Researcher: Which surface does the binder cover? The target is an anti-sigma factor antagonist from Nonomuraea, and the binder is a 63-residue minibinder.

Target sequence: MIVVTLSAHMTQRRNGLVLVLKGELDFSTTPRLLEAVSDALTGGTANLLIDAGGLTFCDSHGLEGLLEAQKRINRAGGSMELAHVHGRVRRVLDLSGLGRAFTIV

Starting binder: SAEVDALRRAFYRGLGISLETIDEILKNLLKSYLAKEEHTPEDDRIMREILELQREVHAAMAQ

In silico complex, binder last:
Amino acid sequence: MIVVTLSAHMTQRRNGLVLVLKGELDFSTTPRLLEAVSDALTGGTANLLIDAGGLTFCDSHGLEGLLEAQKRINRAGGSMELAHVHGRVRRVLDLSGLGRAFTIV
Amino acid sequence: SAEVDALRRAFYRGLGISLETIDEILKNLLKSYLAKEEHTPEDDRIMREILELQREVHAAMAQ
């Protein structure tokens, strides 16, 4: 039995492609995030909204993963936005000083 | 904090503890602080120390 602590689900919404995250974003789960981002980019997507509303935890590794995702999207000519940043994830983002590195909507 | 200082020493001195183990301890410690209803300035300082050490550990793990 495999225990998965991060769900990364791609969905199409009115304003474009959205990656919905649920669970914990950390060292062990960042590969799942980056795989989902790579799949979107292979499919021709330039812009991606990451819905963080279901994230219950994020640490320094998780934030670095989000920065790498943004870097890959930017290299492909697109832009990345973070939505529904709240709770513990908002707290970690504020403490890290990385809030300005992201477009938070 | 004494706990972060001990983990920092373990990381820098290479005391036979794996980087993955140090990271897991740091993650659990961060979770315990984030679970508090309110945070003092000292809690904020400790959480920043945890996040900073995690960045160093992650950089070492990536080598």
């Amino acid at each position: 039995m495999i225990v998965v602590t991060l769900s990364a689900h791609m969905t199409q919404r009115r304003n474009g492609l959205v990656l919905v995250l649920k669970g914990e974003l950390d060292f062990s789960t960042t590969p799942r995030l980056l795989e989902a981002v790579s799949d979107a980019l292979t499919g021709g997507t330039a812009n991606l909204l990451i819905d963080a509303g279901g994230l219950t935890f994020c640490d320094s590794h998780g934030l670095e993963g989000l920065l790498e995702a943004q870097k890959r999207i930017n290299r492909a000519g697109g832009s990345m936005e973070l939505a529904h940043v709240h709770g513990r994830v908002r707290r970690v983002l504020d403490l890290s000083g990385l809030g300005r590195a992201f477009t938070i909507v | 904090s004494a706990e972060v200082d001990a983990l920092r020493r373990a990381f820098y001195r290479g005391l036979g503890i794996s980087l993955e183990t140090i990271d897991e301890i740091l993650k659990n410690l961060l979770k315990s602080y984030l679970a508090k209803e309110e945070h003092t300035p000292e809690d904020d300082r400790i959480m920043r120390e945890i996040l900073e050490l995690q960045r160093e550990v992650h950089a070492a793990m990536a080598q």

Modeller: Its second and third helices lie across target loops bearing Glu24, Asp26, Phe27, Phe57 and Asp59, and helical stretches bearing Ser60, His61, Glu64, Arg88, Arg91, Val92 and Leu95. All structures and outcomes here are computed, not measured, with each effect coming from a comparison of predicted interfaces. Each step alters the incumbent, the best binder so far.

Researcher: Would the Arg48Glu variant be predicted to bind less well than the starting design?

Modeller: Yes, less well. Position 48, in the third helix, rests against target Leu95 with either side chain, but binder Leu51 now loses its contact with that leucine. The charge reversal may disturb the neighbouring packing, so Arg48 stays.

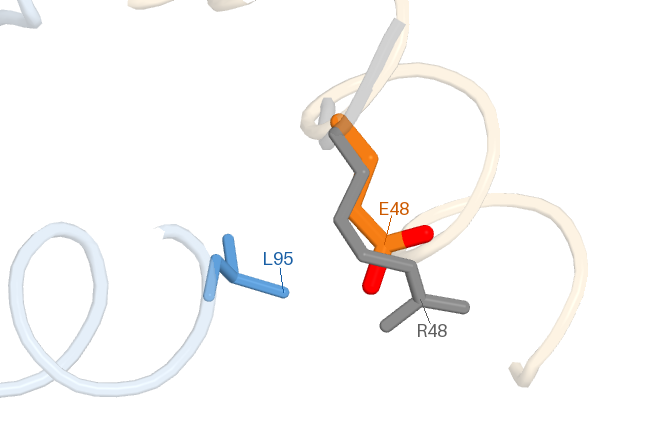
Arg48Glu beside target Leu95, with the old side chain gray, the new one orange and target residues blue. Only one of the repeated predictions is pictured each time, with dashes for its possible hydrogen bonds; some don't hold up in repeat predictions, and the text doesn't count them.

Researcher: Can you tell me whether Lys31Val improves the predicted affinity?

Modeller: No, it drops. Lys31, in the second helix, lies against target Phe57 and forms a salt bridge with target Glu24. Valine keeps the ring contact but has no polar tip. Binder Lys27 takes over the bridge while easing away from target Asp26, which apparently does not compensate.

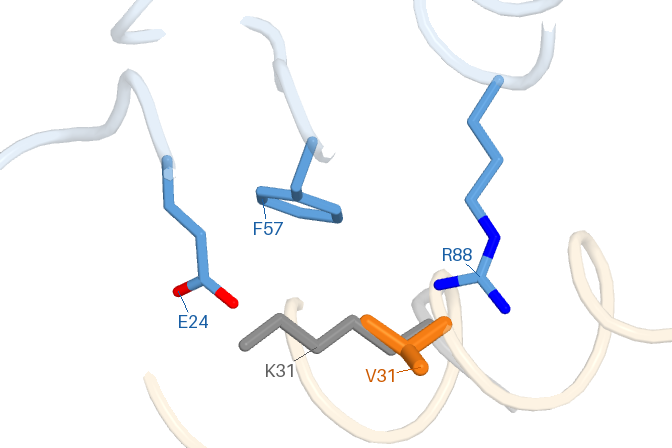
Lys31Val with target Glu24, Phe57 and Arg88.

Researcher: Would Leu34Ile/Asp44Thr be expected to bind better or worse than the incumbent?

Modeller: Far worse. Leu34, in the second helix, nestles among target Phe57, Arg88, Arg91 and Val92, and isoleucine loses Phe57. In the third helix, Asp44 pairs with target Arg91 and touches target Leu95, whereas threonine only grazes them. Either loss could be responsible.

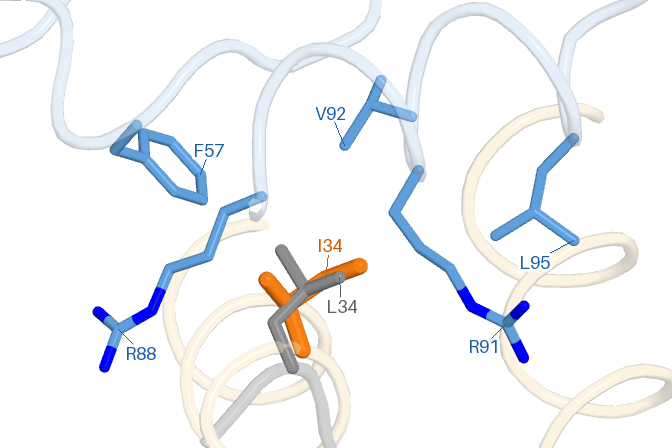
Leu34Ile with target Phe57, Arg88, Arg91, Val92 and Leu95.

Researcher: Is predicted binding lost with Met47Asp?

Modeller: Yes, it declines sharply. Met47, in the third helix, covers target Leu95. Aspartate still touches it and gains a salt bridge with target Arg91, but binder Leu51 loses Leu95. Placing a charge against a hydrophobic side chain probably costs more than the bridge returns.

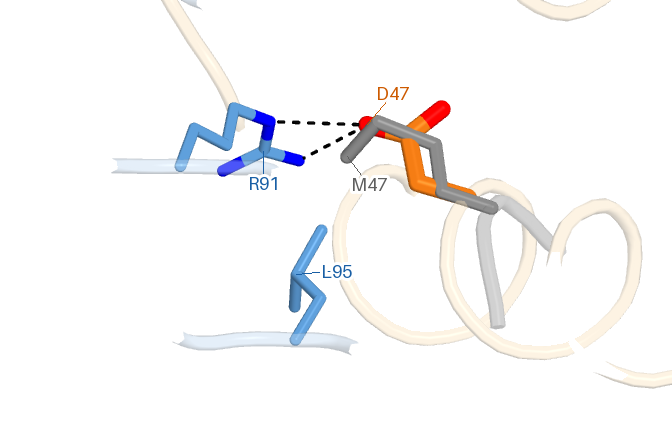
Met47Asp with target Arg91 and Leu95.

Researcher: Does the Lys27His variant bind less well than the incumbent in the predictions?

Modeller: Yes, less well. Both side chains extend from the second helix to target Asp26 and Phe57, but lysine's salt bridge with Asp26 becomes a hydrogen bond. A mostly neutral histidine seems a weaker partner for this acidic loop.

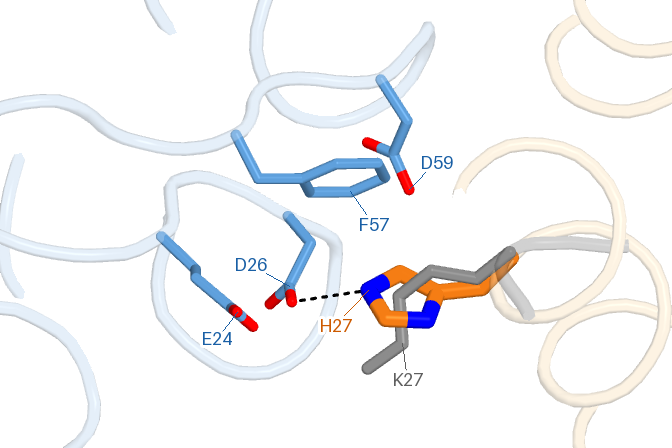
Lys27His with target Glu24, Asp26, Phe57 and Asp59.

Researcher: Suppose His58Ser were present. Would the modelled binder become poorer?

Modeller: No, about as good as before. His58, late in the third helix, hydrogen bonds to target His61 and leans on it and on target Glu64. Serine retains only the hydrogen bond, suggesting that the ring's bulk adds little. With no gain, the incumbent stands.

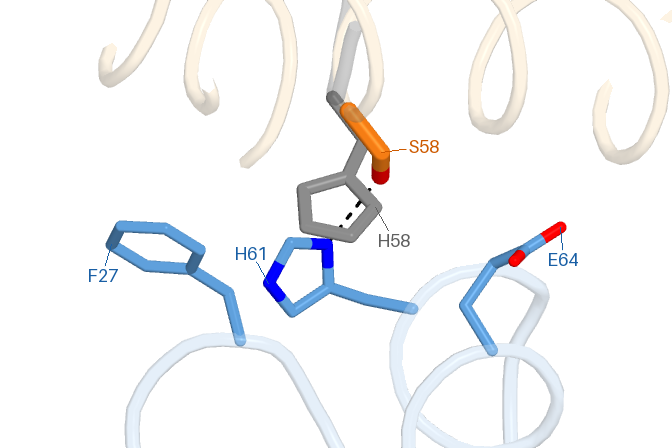
His58Ser with target Phe27, His61 and Glu64.

Researcher: Would the Asp23Asn variant be predicted to bind less well than the incumbent?

Modeller: No, it would bind better. Asp23, in the second helix, touches and hydrogen bonds to target His61, but sits near the like charge of target Asp59. Asparagine keeps the His61 contacts without the charge, so relief of repulsion is the likely reason. This becomes the incumbent.

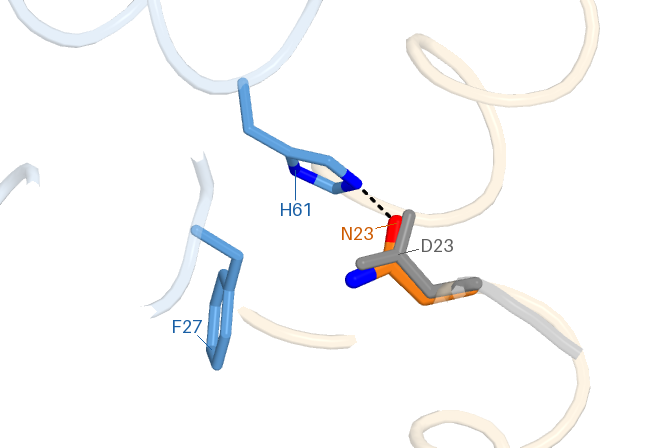
Asp23Asn with target Phe27 and His61.

Researcher: Could you say whether Leu51Met improves the computed affinity?

Modeller: No, it drops steeply. Leu51, midway along the third helix, fits against target Asp59, Ser60, Val92 and Leu95. Methionine keeps the backbone hydrogen bond to Ser60 but shifts its packing from Asp59 and Ser60 toward target Ser96. Binder Gln54 also loses its hold on Ser60, and binder Arg55 its salt bridge with target Glu64. Shape appears to matter here as well as hydrophobicity.

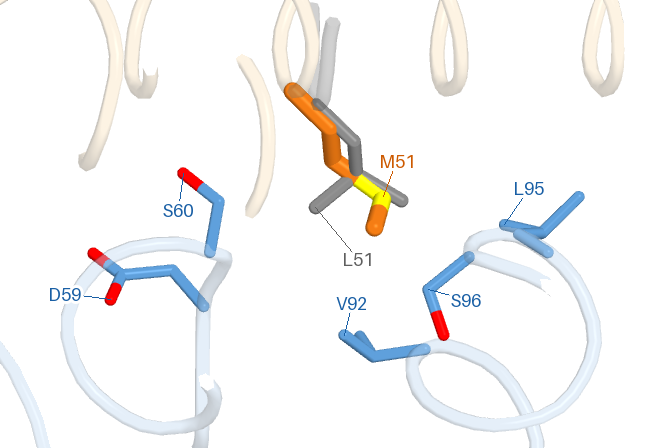
Leu51Met with target Asp59, Ser60, Val92, Leu95 and Ser96.

Researcher: Would Leu30Met/Leu51Phe be expected to bind better or worse than the incumbent?

Modeller: Much worse. In the second helix, Leu30 touches target Phe57 and Asp59, and methionine keeps only Phe57. Phe51 reaches target Leu63 and Ser96 but gives up Asp59, Leu95 and the backbone hydrogen bond to Ser60. Binder Gln54 is again dislodged from Ser60. That echoes Leu51Met, though Leu30Met may contribute.

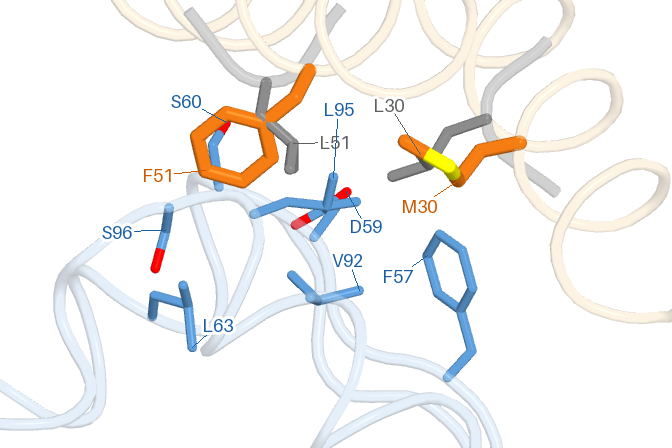
Leu30Met/Leu51Phe with target Phe57, Asp59, Ser60, Leu63, Val92, Leu95 and Ser96.

Researcher: Is predicted binding lost with Glu20His?

Modeller: No, it's preserved. Neither side chain at this second-helix position makes a lasting contact with the target, which fits the lack of change. The incumbent keeps Glu20.

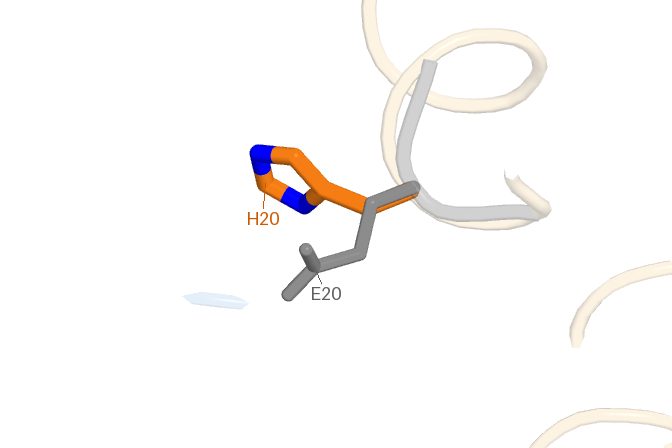
Glu20His, with no target residue near enough to draw.

Researcher: Does the Asn23Leu/Lys31Arg variant bind less well than the incumbent, as modelled?

Modeller: Yes, less well. Leucine cannot make Asn23's hydrogen bond to target His61, and loses steady contact altogether. Arginine reproduces Lys31's contacts with target Glu24 and Phe57. Position 23 is therefore the likelier cause, although this step does not separate the two.

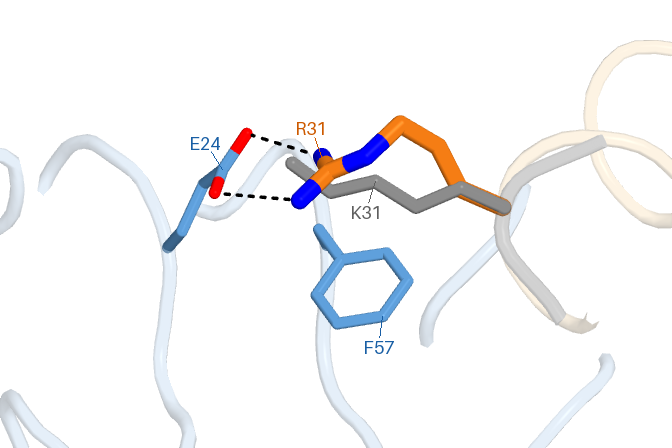
Lys31Arg with target Glu24 and Phe57.

Researcher: Suppose Leu34Tyr/Gln54His were present. Would the predicted binding become poorer?

Modeller: Yes, far poorer. The binder can no longer be placed reliably, so the new contacts are unknown. Leu34 occupied the space between target Phe57 and Val92, while Gln54, in the third helix, hydrogen bonded to target Asp59 and the Ser60 backbone. A ring might fit badly at either site.

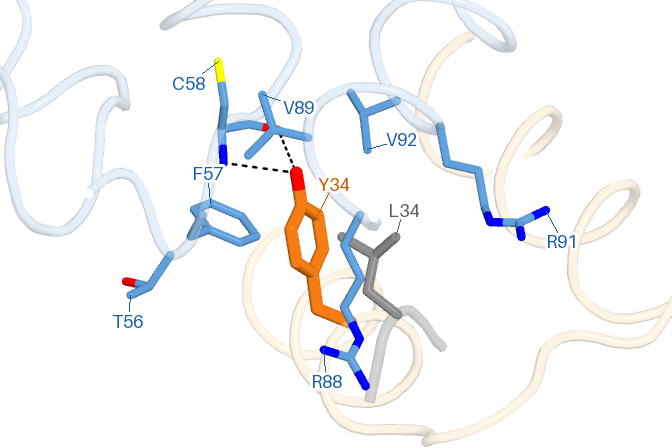
Leu34Tyr with nearby target residues including Phe57, Arg88, Arg91 and Val92.

Researcher: Would the Lys31Tyr/Ala35Glu variant be expected to bind less well than the incumbent?

Modeller: No, about as well. Tyrosine keeps target Phe57 and trades the salt bridge for hydrogen bonds to target Glu24 and Arg88, while binder Lys27 bridges to Glu24. Position 35, a helical turn along, only brushes Arg88 either way. Set beside valine, this suggests that position 31 needs reach and a polar tip, not necessarily a charge. Neither substitution is kept.

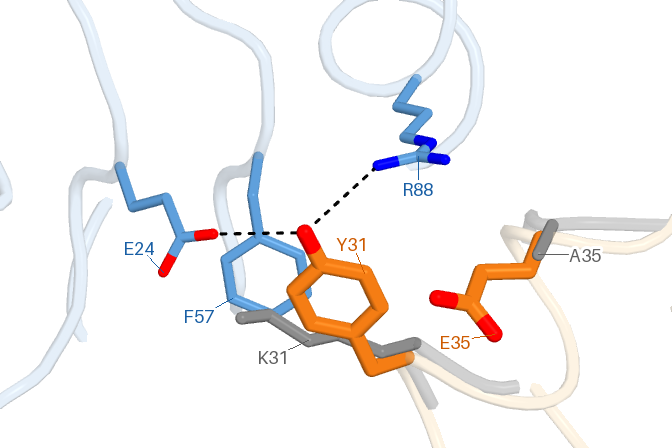
Lys31Tyr/Ala35Glu with target Glu24, Phe57 and Arg88.

Researcher: Can you tell me whether His39Phe/Ala62Met improves the predicted affinity?

Modeller: Yes, it improves. His39, in the loop between the second and third helices, hydrogen bonds to target Arg91. Phenylalanine instead lies against both Arg88 and Arg91, whose long side chains can suit an aromatic ring. The backbones of binder Leu34 and Lys36 gain hydrogen bonds to Arg88, though Leu34 leaves Arg91. Near the binder's C-terminus, Met62 reaches target Phe27, where alanine had no steady contact. Either substitution could be helping, and both enter the incumbent.

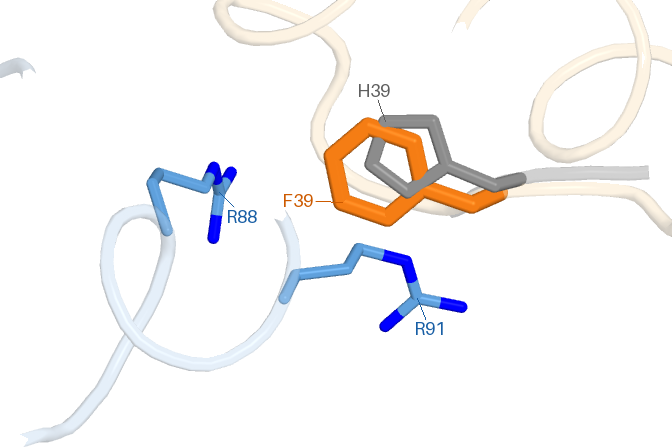
His39Phe with target Arg88 and Arg91.

Researcher: Would Leu34Asn/Leu51Ile be expected to bind better or worse than the incumbent?

Modeller: Worse. Asn34 adds a hydrogen bond to the backbone of target Arg88 but abandons target Phe57 and Val92, and binder Lys36 and Phe39 lose Arg88. Ile51, like methionine earlier, shifts its packing from target Asp59 and Ser60 toward Ser96. Both changes plausibly loosen the fit, in unknown shares.

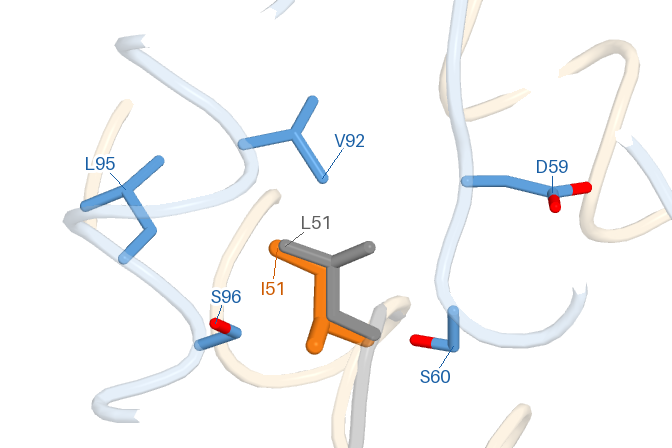
Leu51Ile with target Asp59, Ser60, Val92, Leu95 and Ser96.

Researcher: Is predicted binding lost with Glu20His, now on the incumbent carrying Phe39 and Met62?

Modeller: No, it's preserved. Glutamate has no steady contact and histidine just skims target Phe27, apparently too lightly to matter. The substitution is not adopted.

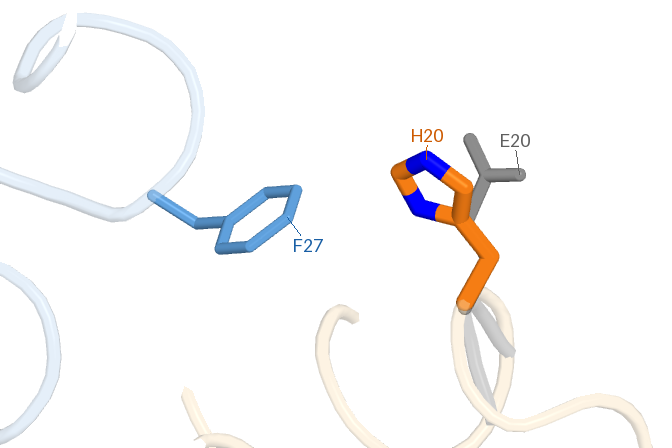
Glu20His with target Phe27.

Researcher: Does the Lys36Tyr/Met61Val variant bind less well than the incumbent in the predictions?

Modeller: Yes, less well. In the binder's loop, tyrosine loses the backbone hydrogen bond that Lys36 made to target Arg88, and Phe39 parts from that arginine too. Late in the third helix, Val61 still touches target Phe27, as methionine did. A shifted loop could explain the decline, but the smaller valine may share in it.

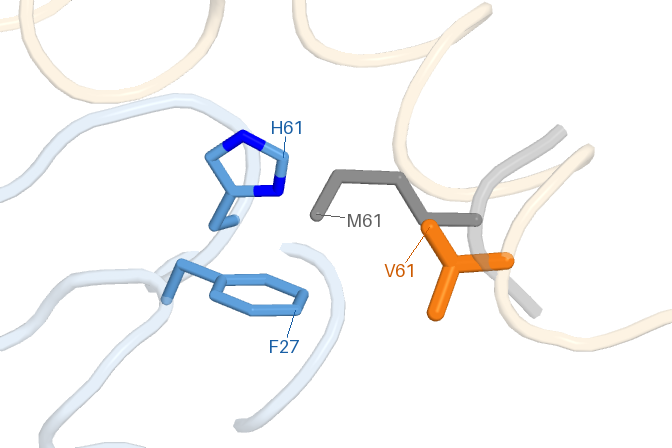
Met61Val with target Phe27 and His61.

Researcher: Suppose Glu52Gln were present. Would the modelled binder become poorer?

Modeller: No, about as good as before. Although it follows Leu51 in the third helix, position 52 has no persistent target contact with either side chain, so its charge seems unimportant. Glu52 stays.

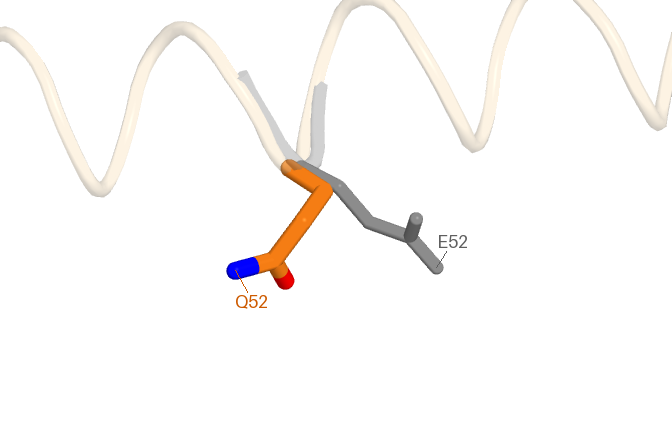
Glu52Gln, with no target residue close enough to show.

Researcher: Would the Glu37Asp variant be predicted to bind less well than the incumbent?

Modeller: No, about as well. This binder loop residue only grazes target Arg88, and shortening the acid leaves that unchanged. The incumbent stands.

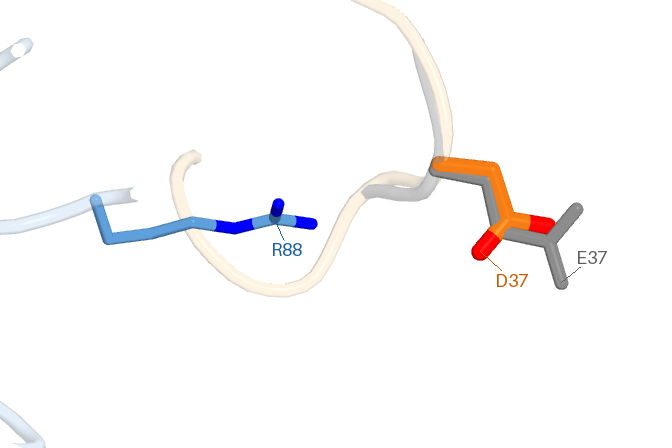
Glu37Asp with target Arg88.

Researcher: Which design is best overall?

Modeller: The one carrying Asp23Asn/His39Phe/Ala62Met. It is predicted to bind far better than the starting design, and its interface is modelled with confidence.

Final binder: SAEVDALRRAFYRGLGISLETINEILKNLLKSYLAKEEFTPEDDRIMREILELQREVHAAMMQ

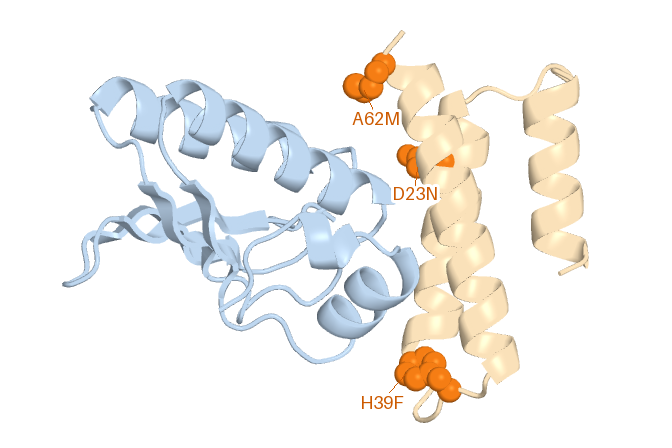
The whole final complex, with the target pale blue, the binder pale orange and side chains that differ from the start as orange spheres.

Researcher: What does this target want from a binder?

Modeller: The predictions favor a closely fitted hydrophobic centre. That means leucine at binder position 51, between target Ser60, Val92 and Leu95, and Met47 over Leu95. Leu30 and Leu34 cover target Phe57, although they were only changed alongside other residues.

Around that centre, they favor polar groups matched to their target partners: Lys27 for Asp26, a long side chain with a polar tip at 31 for Glu24, and neutral Asn23 for His61. Arg48 is worth retaining, as probably are Asp44 opposite target Arg91 and Gln54 at target Asp59 and Ser60. At the edges, they favor the combination of Phe39 against target Arg88 and Arg91 with Met62 on target Phe27, and the binder's loop held against Arg88.

They argue against an acid at binder positions 23, 47 or 48, and against reshaping Leu51, even with another hydrophobic residue. The substitutions tried at 20, 37, 52 and 58 make little predicted difference.